# Reading a minibinder's interface with a cyclophilin-like domain

The starting design is a 92-residue helical minibinder that lays its second helix across the strands of its target, a cyclophilin-like domain-containing protein from Pseudomonadota.

Target: MKPLWILAIFASFLTACHAQTPTQAPKQEHAMHSSVISLSINNQLFDLQLENNQTAQSFANLLPLDLAMNDHLNNEKFATLPNALPTNDKTAGQIHAGDVMLYQGDTIVIFYENFDSNYRYTKIGKIRQTDGLKNALGRGTAQVKWGNP

Starting binder: MFSEEERRERRRELLERARENRAWARRWYRRRSRSGELSPEERRALREYLYFLDMLFERLEAELDFSDEQFEKAFRRLDFREFLAERYGLEE

On helix 2, binder Tyr51 sits among target Phe78, Tyr103, Thr107 and Val109, while helix 3 leans on the target loop carrying Leu73. All structures and binding outcomes here come from computation, not measurement. Each design is built on the best one so far, called the baseline.

## Polar contacts along helix 2

The first design is R47Q/E58L. Binder Arg47 hydrogen-bonds to target Gln104 and forms a salt bridge with Asp106, while binder Glu58 bonds to target Ser117 and the Asn118 backbone. Set against the baseline, its predicted binding is far inferior. No reliable pose emerges. Losing polar anchors may be the cause, but the two mutations cannot be separated.

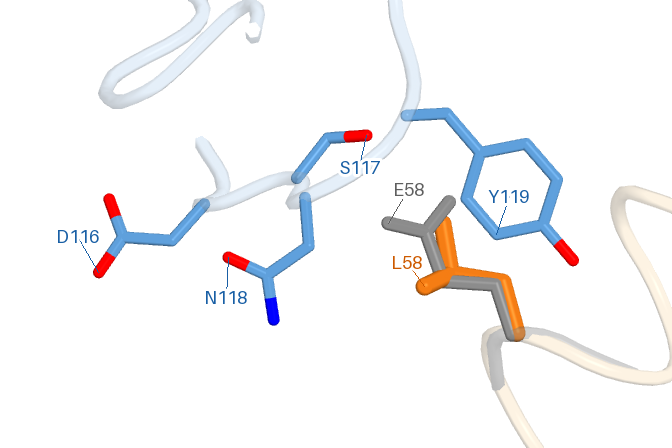
Overlay of E58L near target Ser117, Asn118 and Tyr119, with the old side chain gray, the new one orange and target residues blue. The close-ups each come from a single predicted structure, whose polar contacts are dashed; the text follows the consensus of the predictions, so the two can differ.

E48M replaces a glutamate that lies against target Phe78, Ala79 and Thr80 and bonds to Asn70 and the Thr80 backbone. This binder is expected to bind far worse. It cannot be placed with confidence, perhaps because methionine is a poor partner for those polar groups.

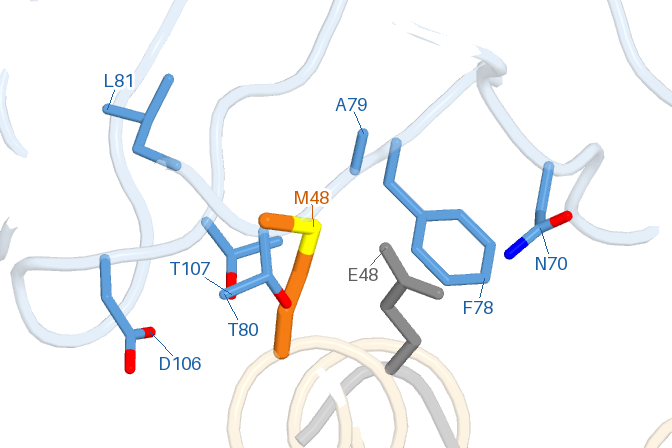
Overlay of E48M near target Asn70, Phe78, Ala79 and Thr80.

## Helix 3 and the periphery

Q70E changes a glutamine that hydrogen-bonds to the backbone of target Leu73. The modelled complex is far looser than the baseline's. The glutamate bonds to target Asn74 instead. A carboxylate cannot donate a hydrogen bond as an amide can, which may explain the loss.

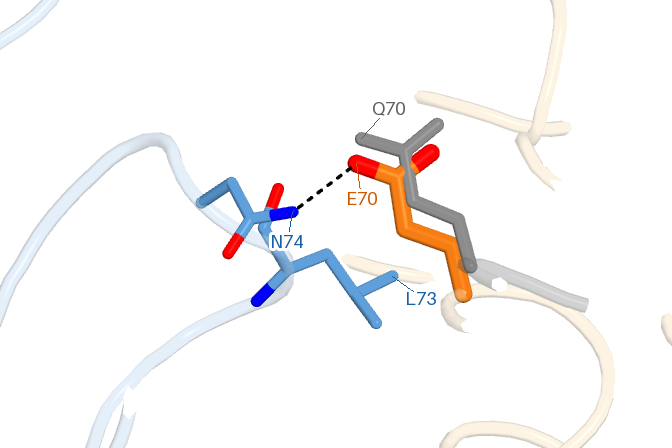
Q70E beside target Leu73 and Asn74.

L90I alters a binder loop residue with no lasting target contact. With it in place, predicted binding falls sharply. Isoleucine makes no lasting contact either, and binder Phe52 loses its backbone hydrogen bond to target His72. These contacts do not readily explain so large a drop.

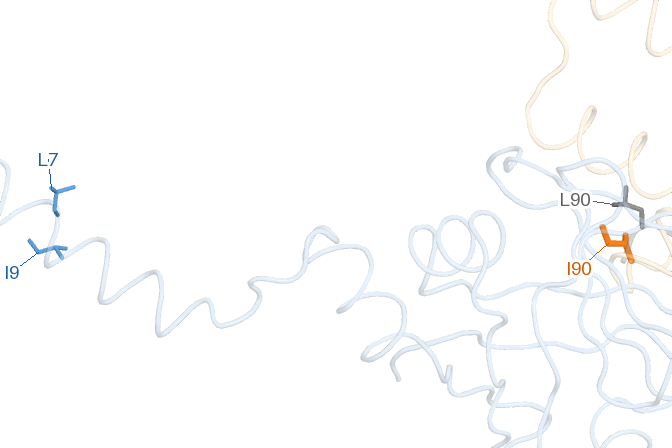
L90I with target Leu7 and Ile9.

N21M/Y88M changes residues in binder helices 1 and 3, neither in steady contact with the target. In the model, this binder underperforms the baseline by a wide margin. Its pose is uncertain, and the contacts offer no explanation.

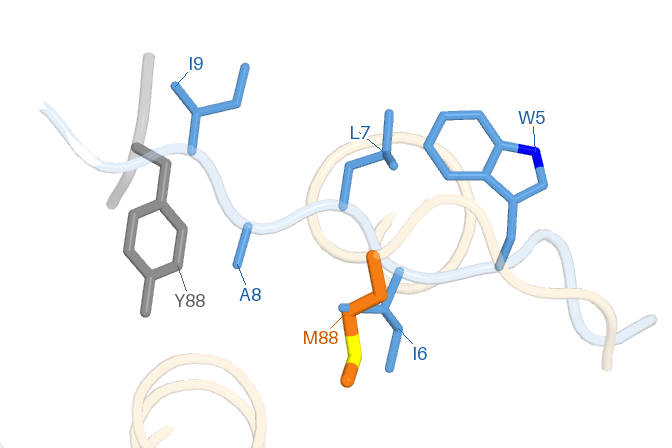
Overlay of Y88M near target Trp5, Ile6, Leu7 and Ile9.

## The strand face and the Leu73 loop

Y51F removes the hydroxyl through which binder Tyr51 bonds to target Glu76 and Tyr121. Compared with the baseline, its computed binding is much weaker. The ring keeps its hydrophobic neighbors, but both hydrogen bonds vanish and the pose shifts. The hydroxyl probably helps fix the helix in position.

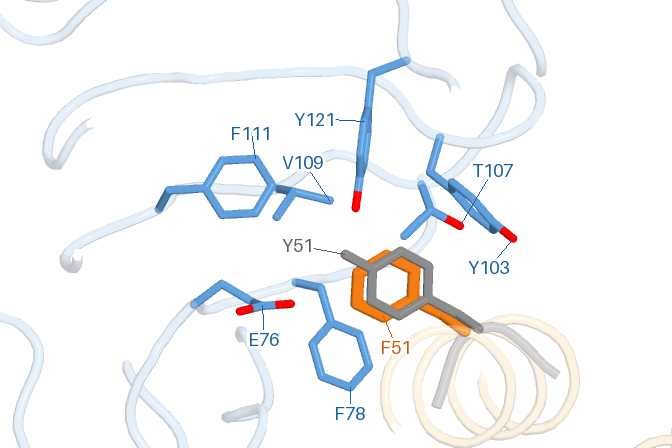
Y51F among target Glu76, Phe78, Tyr103, Val109 and Tyr121.

E48N/K73Q changes the glutamate bonded to target Asn70 and the Thr80 backbone, along with a lysine resting on target Leu73. This binder is predicted to bind better, and both mutations join the baseline.

Binder Asn48 gives up target Asn70 but bonds to both the side chain and backbone of Thr80. Binder Gln73 adds a bond to the target Leu73 backbone. Elsewhere, binder Arg43 reaches the backbone of target Leu81 and Pro82, while binder Phe52 and Leu56 lose their backbone bonds to target His72. Amides both donate and accept hydrogen bonds, which may suit this exposed backbone, though neither mutation can be credited alone.

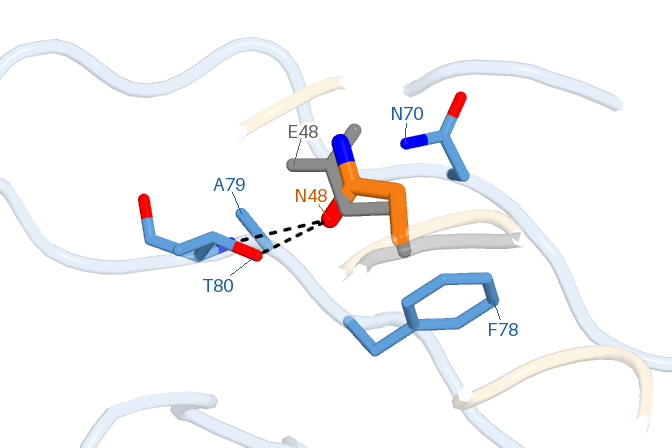
E48N beside target Asn70, Phe78, Ala79 and Thr80.

R59A truncates an arginine that now only grazes target Leu73 and Asn75. The complex is expected to be much looser. Alanine has no lasting target contact, although binder Arg44 and Asp54 gain contacts with target Thr80 and Tyr119, respectively. The arginine's reach or charge may matter more than its light contact suggests.

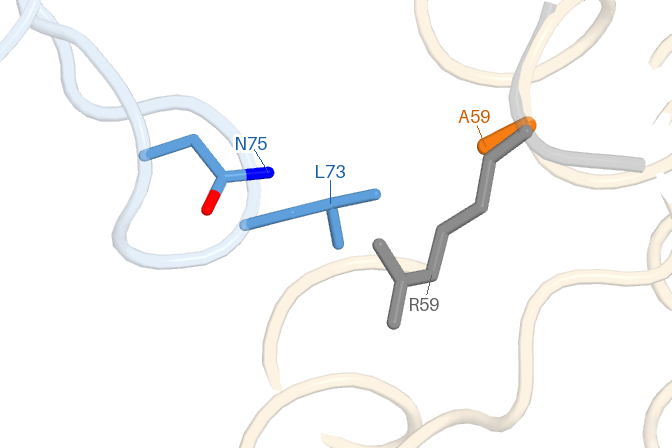
R59A with target Leu73 and Asn75.

D54W/L56F replaces an aspartate hydrogen-bonded to target Tyr103 and, through its backbone, Tyr119, plus a leucine that brushes target His72 and Leu73. Computed binding drops steeply. No dependable pose is found. Added bulk or the loss of the aspartate's bond could be responsible.

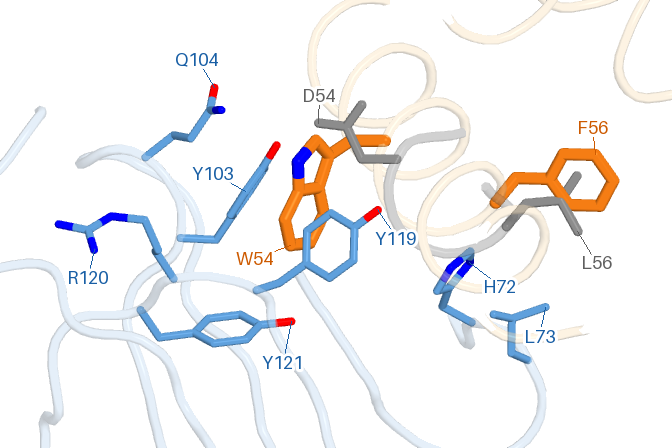
D54W/L56F with target His72, Leu73, Tyr103 and Tyr119.

R59H/E69Q changes the arginine skimming target Leu73 and Asn75 and a glutamate that forms a salt bridge with target Arg139. The binder is predicted to fall well short of the baseline. Histidine settles against target Asn75, but binder Gln69 scarcely reaches target Asn74 and Arg139. The broken salt bridge is one plausible cost, and losing binder Arg59 is another.

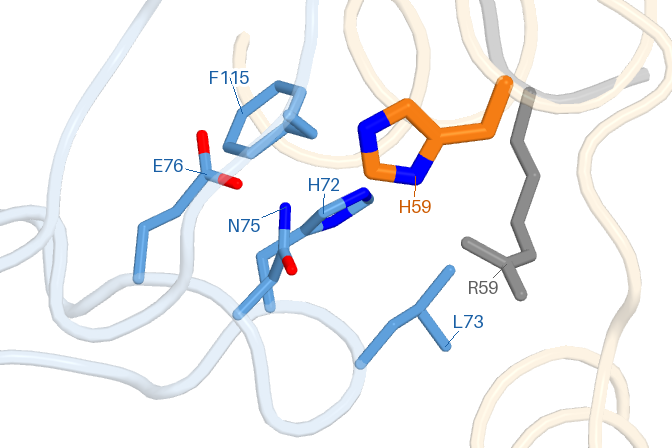
R59H near target His72, Leu73 and Asn75.

## Around target Glu76

Y51E puts an acid in place of the tyrosine that lies on the target's strands and bonds to Glu76 and Tyr121. Against the baseline, its modelled binding is far poorer. There is no trustworthy pose. The ring's packing is presumably lost, and the new charge may repel target Glu76.

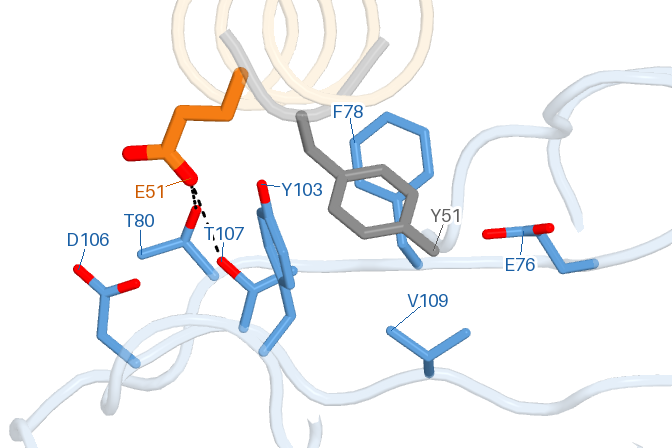
Y51E among target Glu76, Phe78, Tyr103 and Val109.

M55R replaces a methionine nestled against target His72, Tyr103 and Tyr119. This binder is expected to bind better, and it becomes the baseline.

The arginine forms a salt bridge with target Glu76 and lies along His72 and Phe115. Binder Tyr51 gains packing against target Glu76, as does binder Phe52 against target Leu73 and Phe78, although binder Gln70 and Gln73 lose their bonds to the target Leu73 backbone. Arginine probably fits because its long chain still packs while its tip pairs with the acid.

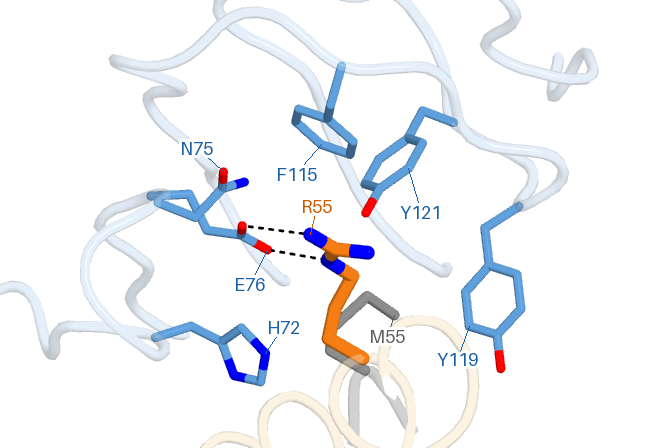
Overlay of M55R near target His72, Glu76, Phe115 and Tyr119.

Y51E/R59L changes the tyrosine bonded to target Glu76 and Tyr121, and an arginine that in this baseline bonds to the target Leu73 backbone and rests against Asn75. The predicted complex is far looser. No pose is reliable. This agrees with Y51E alone, so the leucine's share is unknown.

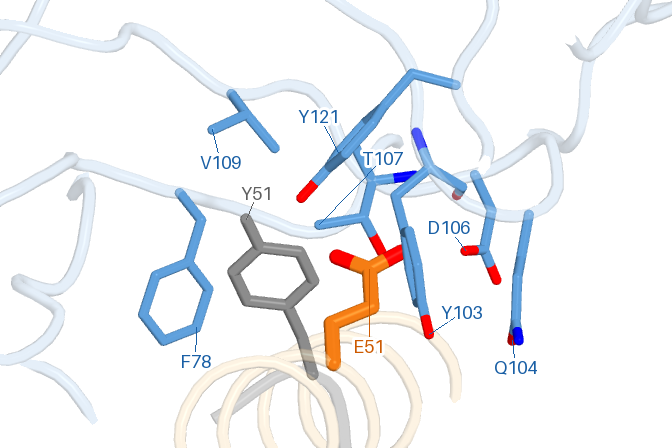
Overlay of Y51E near target Phe78, Tyr103, Val109 and Tyr121.

## Charged residues at the rim

R44E/R59M replaces two arginines, the first lying against target Thr80 and the second bonded to the target Leu73 backbone. Modelled binding falls a long way. The binder's placement is uncertain. Methionine cannot make the arginine's backbone bond, and the charge reversal may also cost something, but neither is tested alone.

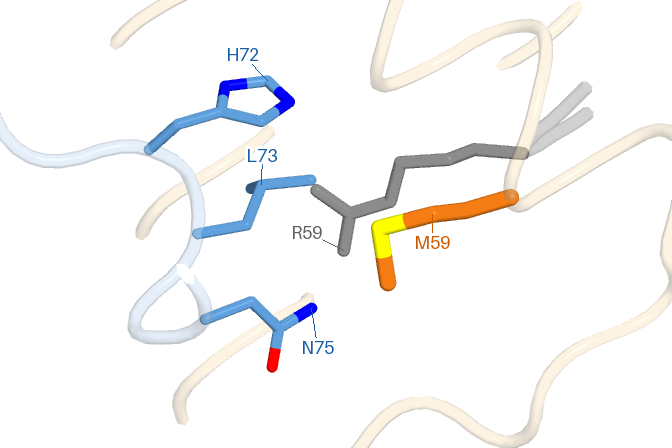
R59M with target His72, Leu73 and Asn75.

E69D shortens the acid that bonds to target Asn74 and pairs with Arg139. In the prediction, the binder roughly matches the baseline, and the mutation is not carried forward. Aspartate keeps both interactions, and binder Gln70 regains its contacts with target Leu73. Charge seems to matter more here than length.

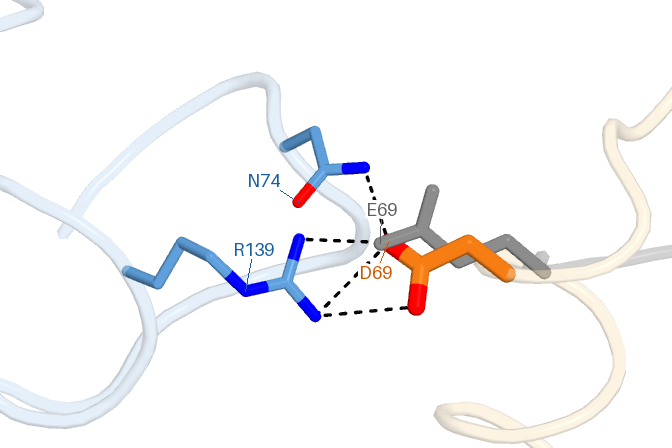
E69D beside target Asn74 and Arg139.

## The interface as a whole

The best design is E48N/M55R/K73Q. It is predicted to bind far better than the start, and its interface is modelled with confidence.

Final binder: MFSEEERRERRRELLERARENRAWARRWYRRRSRSGELSPEERRALRNYLYFLDRLFERLEAELDFSDEQFEQAFRRLDFREFLAERYGLEE

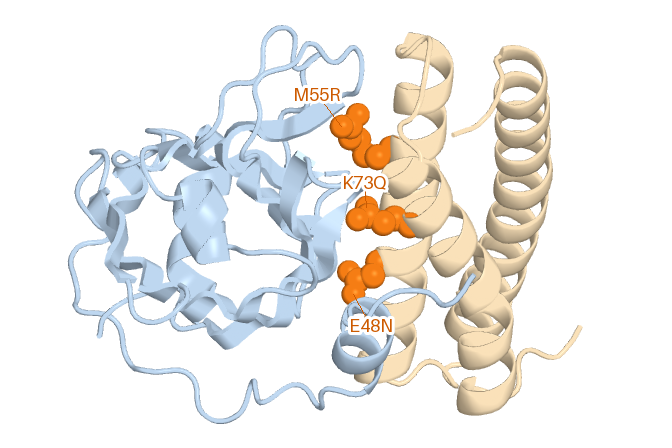
The whole final complex, with the target pale blue, the binder pale orange and the side chains changed by E48N/M55R/K73Q as orange spheres.

The predictions favor an interface carried by binder helix 2. At its center they favor tyrosine at 51, with both ring and hydroxyl, and arginine at 55, each engaging target Glu76. Amides at binder positions 48 and 73 are favored as a pair, and either acid serves at 69, opposite target Arg139. The binder does best keeping Arg59 and Gln70 near the target's Leu73 loop. Its Arg43, Arg47, Asp54 and Glu58 supply flanking polar contacts, though none is tested singly.

The predictions disfavor phenylalanine or glutamate at binder position 51, methionine at 48, alanine at 59, glutamate at 70, and large aromatics at 54 and 56 together. They also argue against assuming that positions without target contacts are free to change, since even L90I is computed to be very costly.